# A minibinder against a Chitinophaga BFN domain-containing protein

Target, the BFN domain-containing protein from Chitinophaga (possibly a single domain of it): MSVFSITLESLSIITYKAYNPVEEKEDYSGELRVAAIIRVSAASKKVAVVIKAEGYIRTGKGTQMIPVGYIETLTEFLTETGTANVKAGRKPVALTAEMENYLIGIAYNSTRGLLCERGRNDLMGAIVLPLVAPEKIVREVLQDT

Starting binder, 78 residues: SEDFLDDDGRSRRAFLEFLLRFLGKRALRRYLARMLRGELSAPYFEFFRRPGRRIVSRAVEVSPEEVRRFLDDYEAAQ

In silico complex, binder last:
């Protein structure tokens, strides 16, 4: 982290929804869809990562996916750039791929914990976010001026 | 038993529809360009739970061709 100093400022749930389409825990299969948005604010020196995860199951031998729920989380970071970049007259450097993946990794792992606890009485909370390399999480990066 | 199903692309389409809702069309086009450069992959996750066993999961990759076709179809339908 030679260019940025990073502080984790907050972690919260934006939205949580659970449908509980079946009454008891049985064998089931399903899908988990995950994506991220990174919002970079140079003016406020903040980076916010929103993780969204949606869960669906198949019941019986049917092919139709039934929603079980979703979660959206917000993880906020305070960032600093070195004064050397300002003195050189360089434009602020956008997040590197390594930094994007690092921040997504923190947000994704934090979401795993939040989902497990927030959904502990729901089928949605029984879906444990799988271990995955952060670079595999689809993301969009948005720059605020 | 193994419950991961091949559904002739329905799951992949549903994942791309999710990405479109959450990220938007322009973001998905930019993501496609990165995939074509070999820089990113786009998995969704399948899982299975059985009594007395751990949850089994796997990553299912969507190809750049699937993303391109999805976006072209979406734009043609407007």

The site was built around the target's strands, with neighbouring loops and helical residues. In the starting model, the binder's first helix laid F18 and F22 across target R33 to I37 and K52, while its second helix met target V138 and E140. The binder's first strand paired with the backbone of target Y28, G30 and L32.

All structures here, and all gains, losses and ties in binding, were computational estimates rather than measurements. Each step was made from, and compared with, the best design so far, called the working design.

## The paired strand and the helices beside it

Step 1. With A14→E and R50→K, the binder was predicted to hold the target about as tightly as before. Binder E14 formed a salt bridge with target R33 but also sat near the like charge of target E31, so attraction and repulsion may have cancelled. Binder K50 only grazed target D27, against which the arginine had rested. Neither mutation was kept.

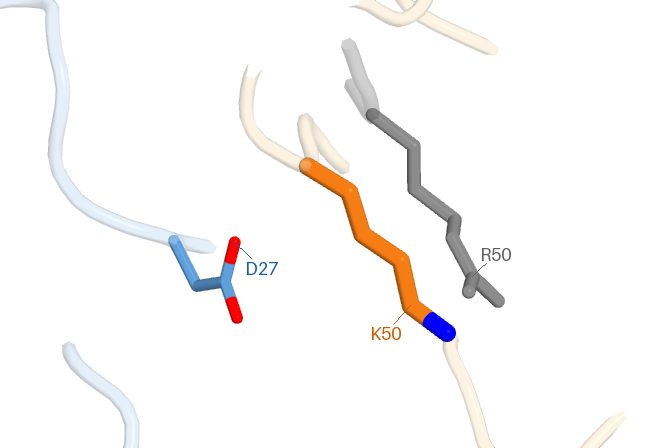
Binder R50→K beside target D27, with the old side chain in gray, the new one in orange and target residues in blue. Throughout, dashed lines are the polar contacts of just the one model drawn; the text goes by what most predictions agree on, which may be fewer bonds.

Step 2. Y31→F, E46→F and I55→L made the binder stick more tightly in the prediction. Binder E46 had been close to the negative charge of target E31. The pose now shifted, and F46 took over from binder F45 the backbone hydrogen bond to target L32, settling against target L32, P130 and V132. Trading a repulsion for an aromatic ring on a hydrophobic patch plausibly helped, although no mutation was tested alone.

Binder F31 kept target V138 and added R139, and binder L55 met target I127. Elsewhere, binder R34 gained a salt bridge with target E100, and binder L40 and S41 reached target R139 and E135, respectively. All three mutations entered the working design.

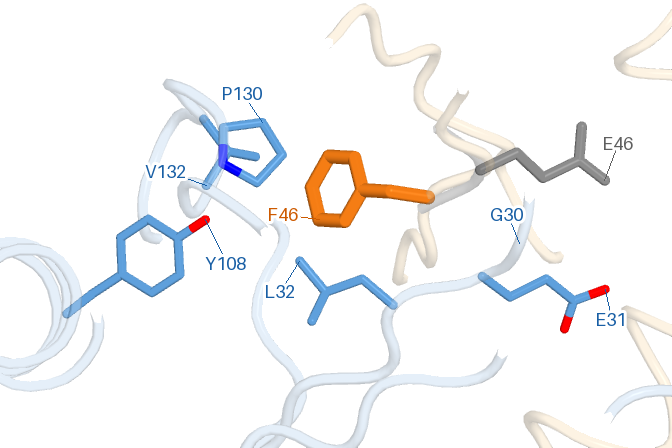
Binder E46→F with target E31, L32, P130 and V132.

Step 3. Following L23→A and P43→Y, modelled binding was far weaker. Binder L23 had leaned on target I37, whereas alanine made no lasting contact. Binder P43 had covered target V138, while tyrosine only brushed target K136. Either loss of nonpolar packing could have been responsible, and both mutations were dropped.

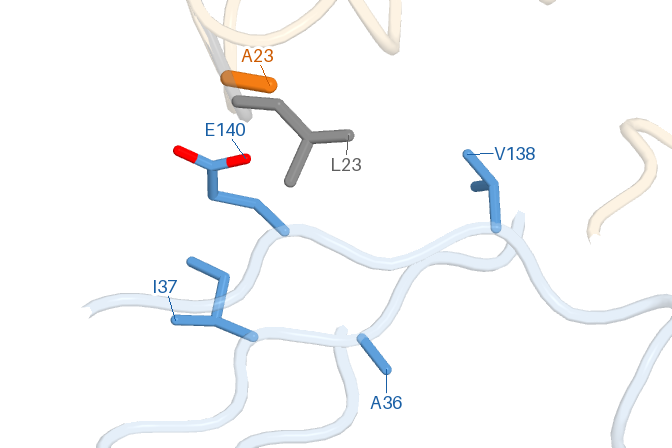
Binder L23→A with target A36, I37, V138 and E140.

Step 4. Given F18→H and R50→N, the variant was expected to fall far short of the working design. Binder F18 had spanned target R33, V34, A35, K52 and E54. The smaller, more polar histidine touched target Y56 but left V34, A35 and K52, and binder R21 lost its salt bridge to target E54. Binder N50 stayed paired with target Y28 but gave up a salt bridge to target E24 and contact with A126. Since other replacements at position 50 proved tolerable, histidine seemed the likelier cause. Neither was retained.

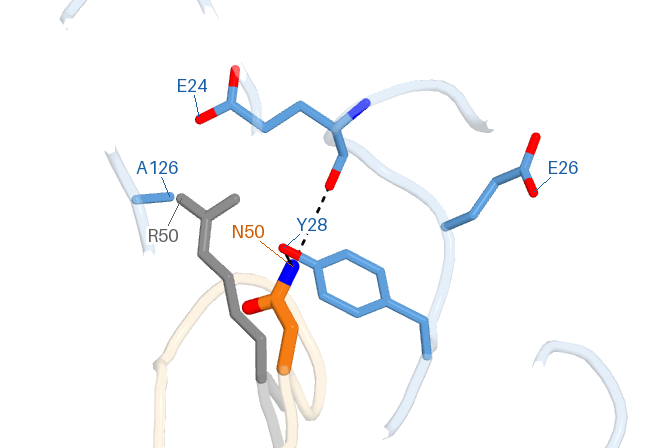
Binder R50→N with target E24, E26, Y28 and A126.

Step 5. With L23→I and L28→F, the binder appeared in the model to bind much less tightly. Binder I23 still met target I37 and added E140, while position 28 lost only a glancing contact with target V138. These contacts did not explain so large a drop. A β-branched residue and a bulkier ring might have disturbed the binder's own helices. The working design stayed as it was.

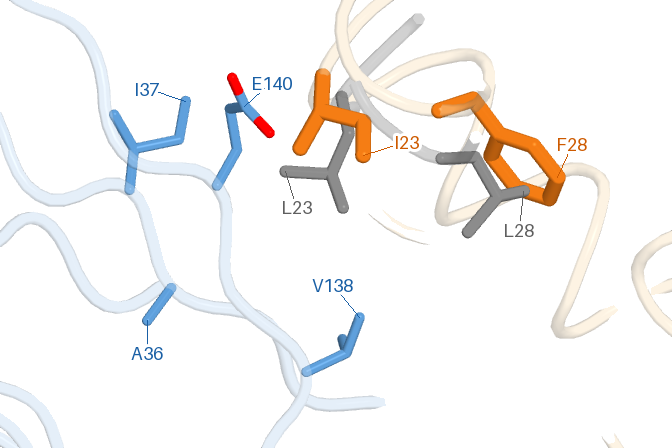
Binder L23→I and L28→F with target A36, I37, V138 and E140.

## Around target K136, P130 and V132

Step 6. S41→P and Y44→E made the binder stick more tightly, by the computed estimate. Binder E44 preserved the tyrosine's backbone hydrogen bond and packing with target K136 and added a salt bridge to it. Binder E61 also regained its bridge to that lysine. Binder P41 lay against target E135 and K136 as serine had, perhaps stiffening the loop. Charge pairing was a plausible contributor, though its share could not be separated from the proline's. Both mutations were carried forward.

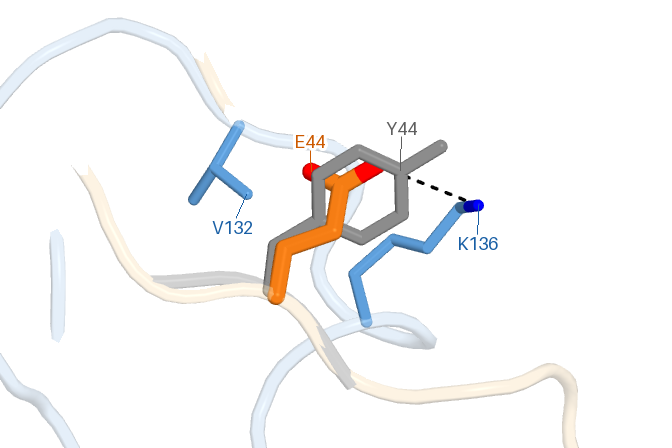
Binder Y44→E with target V132 and K136.

Step 7. Following E39→M, F46→L and L55→W, the binder was predicted to bind far more weakly. Binder position 39 remained at the fringe of target A97, and binder L46 reached the same target residues as the phenylalanine. Binder W55 traded target V128 for Y28, A126 and I127, and the bridge from binder E61 to target K136 disappeared. Leucine may have filled the hydrophobic patch less completely, but the contacts singled out no cause. All three were discarded.

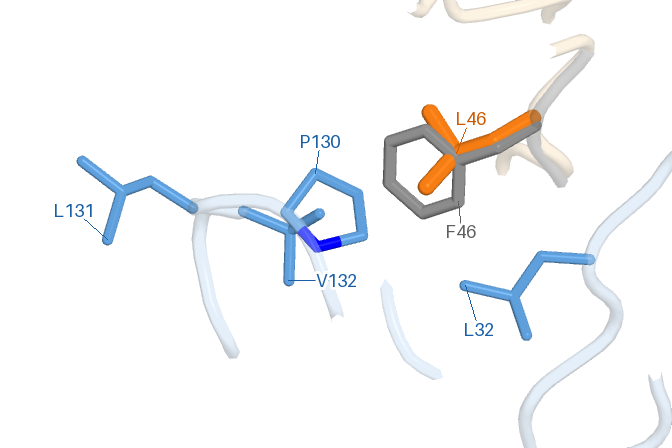
Binder F46→L with target L32, P130, L131 and V132.

Step 8. Given L28→V and F46→Q, expected binding fell well below that of the working design. Binder Q46 held the backbone hydrogen bond to target L32 but no longer packed against it, and placed a polar amide beside target P130 and V132. That mismatch probably hurt. Binder V28 also lost the leucine's faint contact with target V138, and could have shared the blame. Neither mutation was kept.

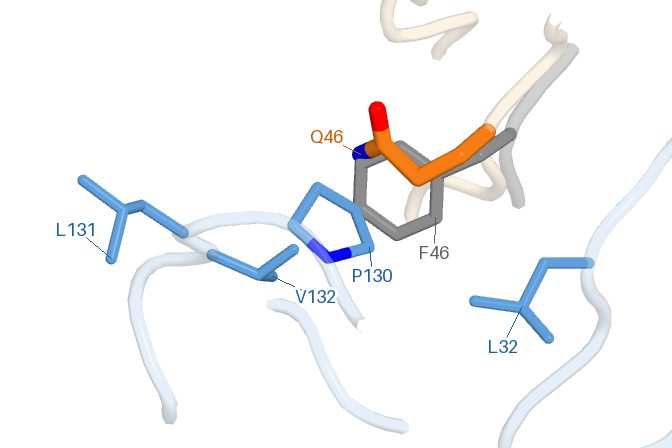
Binder F46→Q with target L32, P130, L131 and V132.

Step 9. With D6→I, S11→A and E44→Q, predicted binding was about as tight as before. Binder position 6 lost a marginal contact with target R58, and position 11 lost its hydrogen bond to target E31. Binder Q44 kept the backbone bond to target K136 without the salt bridge. Meanwhile binder R10 left target T63 for a salt bridge with E31, near the like charge of R33. The lost polar contacts were apparently dispensable or compensated. The working design was unchanged.

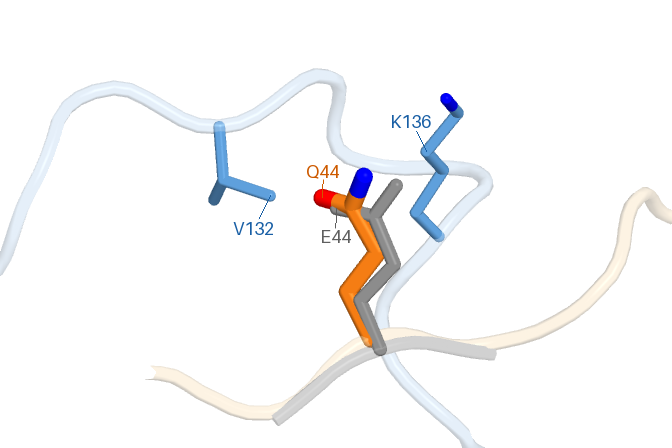
Binder E44→Q with target V132 and K136.

Step 10. R21→K and E44→K made the modelled binder stick far less tightly. Binder K21 maintained the salt bridge to target E54. Binder K44, however, put a positive charge beside target K136 and lost both the salt bridge and the backbone hydrogen bond. Read alongside step 9, this suggested that reversing the charge cost much more than removing it, though K21 could not be ruled out. Both were dropped.

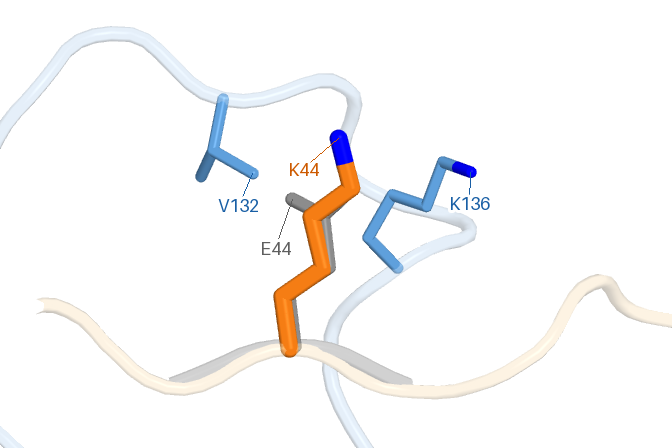
Binder E44→K with target V132 and K136.

## Around target Y28 and across the strands

Step 11. Following L5→V and P51→K, the binder was computed to bind more strongly. Neither side chain offered a direct explanation: binder V5 lost the leucine's contact with target R58, and binder K51 only skimmed target E26 and D27. Nearby, binder R49 gained a salt bridge with target D27 and binder R50 a hydrogen bond to the backbone of target A126, while binder G52 lost its bond to target D27. Removing the proline may have let the strand end settle differently. Both mutations joined the working design.

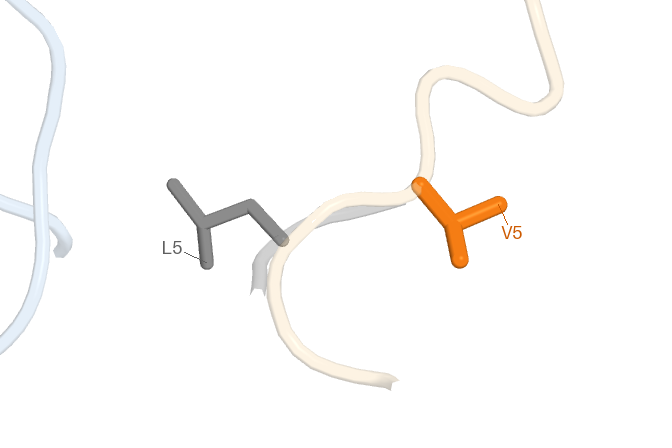
Binder L5→V, with the old binder laid onto the new pose and no target residue close enough to be drawn.

Step 12. Given P41→V and R50→L, the variant was expected to roughly equal the working design. Binder V41 occupied the proline's place against target E135 and K136. Binder L50 lost the hydrogen bond to target A126 but kept the backbone pairing with target Y28 and the packing on both. Those preserved contacts seemed to matter more than the arginine's charge. Neither mutation was adopted.

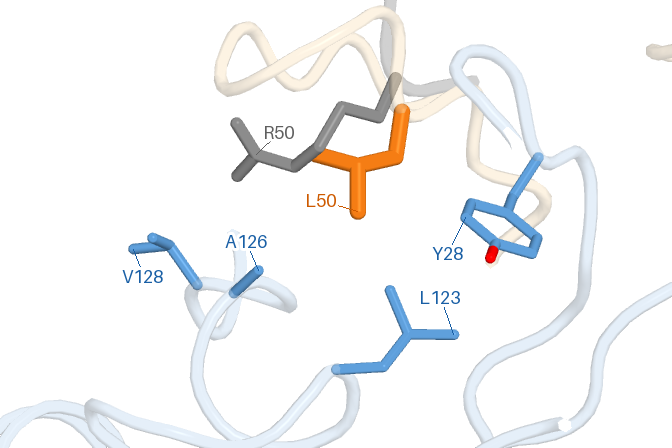
Binder R50→L with target Y28, L123, A126 and V128.

Step 13. With F18→Y, E44→Q and F46→V, the binder was predicted to bind much less tightly. Binder Y18 gained hydrogen bonds to the backbone of target A35 and K52 but stopped packing against K52. Binder V46 kept its backbone pairing, yet its short side chain covered only target P130, leaving L32 and V132. Binder Q44 again lacked the bridge to target K136, but that had been tolerated in step 9, so suspicion fell on the two phenylalanine replacements. None was kept.

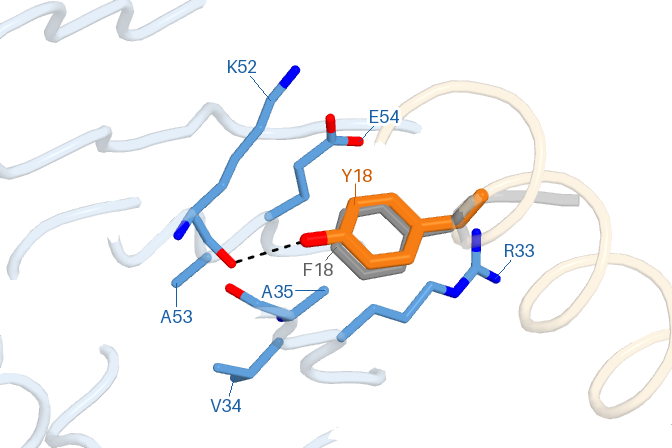
Binder F18→Y with target R33, V34, A35, K52 and E54.

Step 14. E44→D and R50→W left the binder sticking much as before in the model. Despite its shorter side chain, binder D44 preserved the glutamate's interactions with target K136. Binder W50 retained target Y28 and A126 and spread onto K25, I57, L123 and I127. Neighbouring binder F48 exchanged target Y28 and S29 for L32 and I57, so the rearrangement may have offset any benefit of the larger ring. The working design stood.

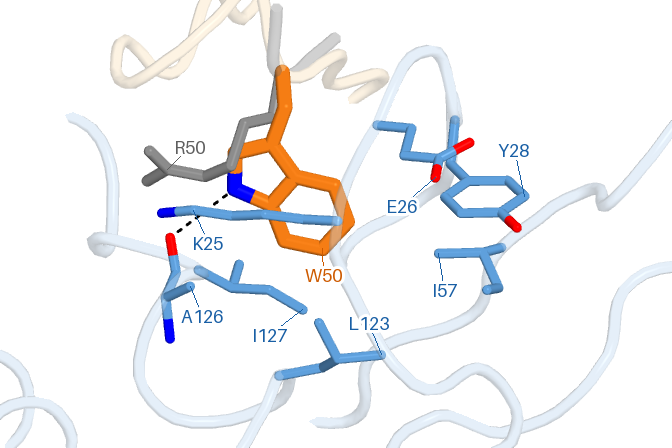
Binder R50→W with target K25, Y28, I57, L123, A126 and I127.

Step 15. Following A14→I and R50→L, computed binding was weaker. Binder I14 pressed against target R33, which alanine had hardly reached. Binder L50 kept its backbone bond to target Y28 but this time packed only on A126, and binder R21 lost a hydrogen bond to target Y56. Because L50 had been tolerated in step 12, the bulky, β-branched I14 was the more probable cause, perhaps by crowding the helix face. Both were set aside.

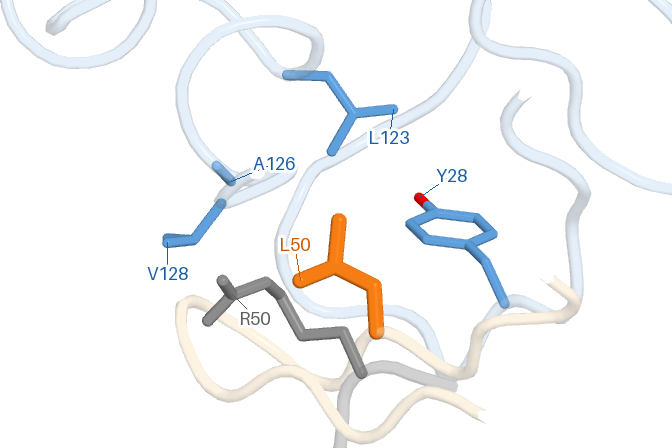
Binder R50→L beside target Y28, L123, A126 and V128.

Step 16. Given F48→K and E61→H, the variant was expected to bind far less well than the working design. Binder F48 had stretched along target Y28 to E31 and onto I127. Lysine kept the backbone pairing with target G30 and added a hydrogen bond to the backbone of target V128, but its packing shrank to I127. Binder H61 lost the salt bridge to target K136. Both losses could have contributed, and neither mutation was retained.

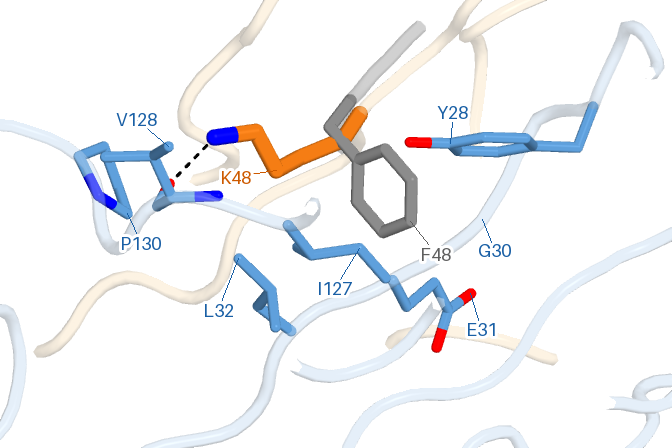
Binder F48→K with target Y28, G30, E31, I127 and V128.

## The whole interface

The best design came from step 11 and carried L5→V, Y31→F, S41→P, Y44→E, E46→F, P51→K and I55→L. It was predicted to bind far better than the starting design, with a confidently modelled interface.

Final binder: SEDFVDDDGRSRRAFLEFLLRFLGKRALRRFLARMLRGELPAPEFFFFRRKGRRLVSRAVEVSPEEVRRFLDDYEAAQ

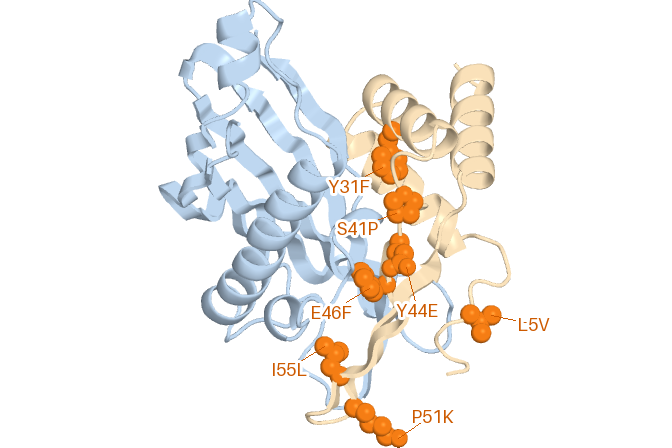
The final complex, with the target in pale blue, the binder in pale orange and side chains that differ from the start as orange spheres.

The predictions favored a binder strand whose positions 44, 46, 48 and 50 paired with the backbone of target K136, L32, G30 and Y28, respectively. Phenylalanine suited binder position 46, over target L32, P130 and V132, and position 48, beside target I127. On the first helix, they favored F18 across the target strands and L23 against target I37, with the untested F22 packed alongside. Every variant that replaced binder F18, L23, L28, F46 or F48 fared far worse, although always with another mutation present.

Near target K136, the predictions favored acidic residues at binder positions 44 and 61, with glutamine tolerated at 44 in one combination. Binder position 50 was more permissive, accepting arginine, leucine or tryptophan, and extra contacts there brought no evident gain. The changes to avoid, as far as these combined mutations could show, were a positive charge facing target K136, a bulky branched residue at binder position 14, and smaller or more polar side chains at the hydrophobic anchors.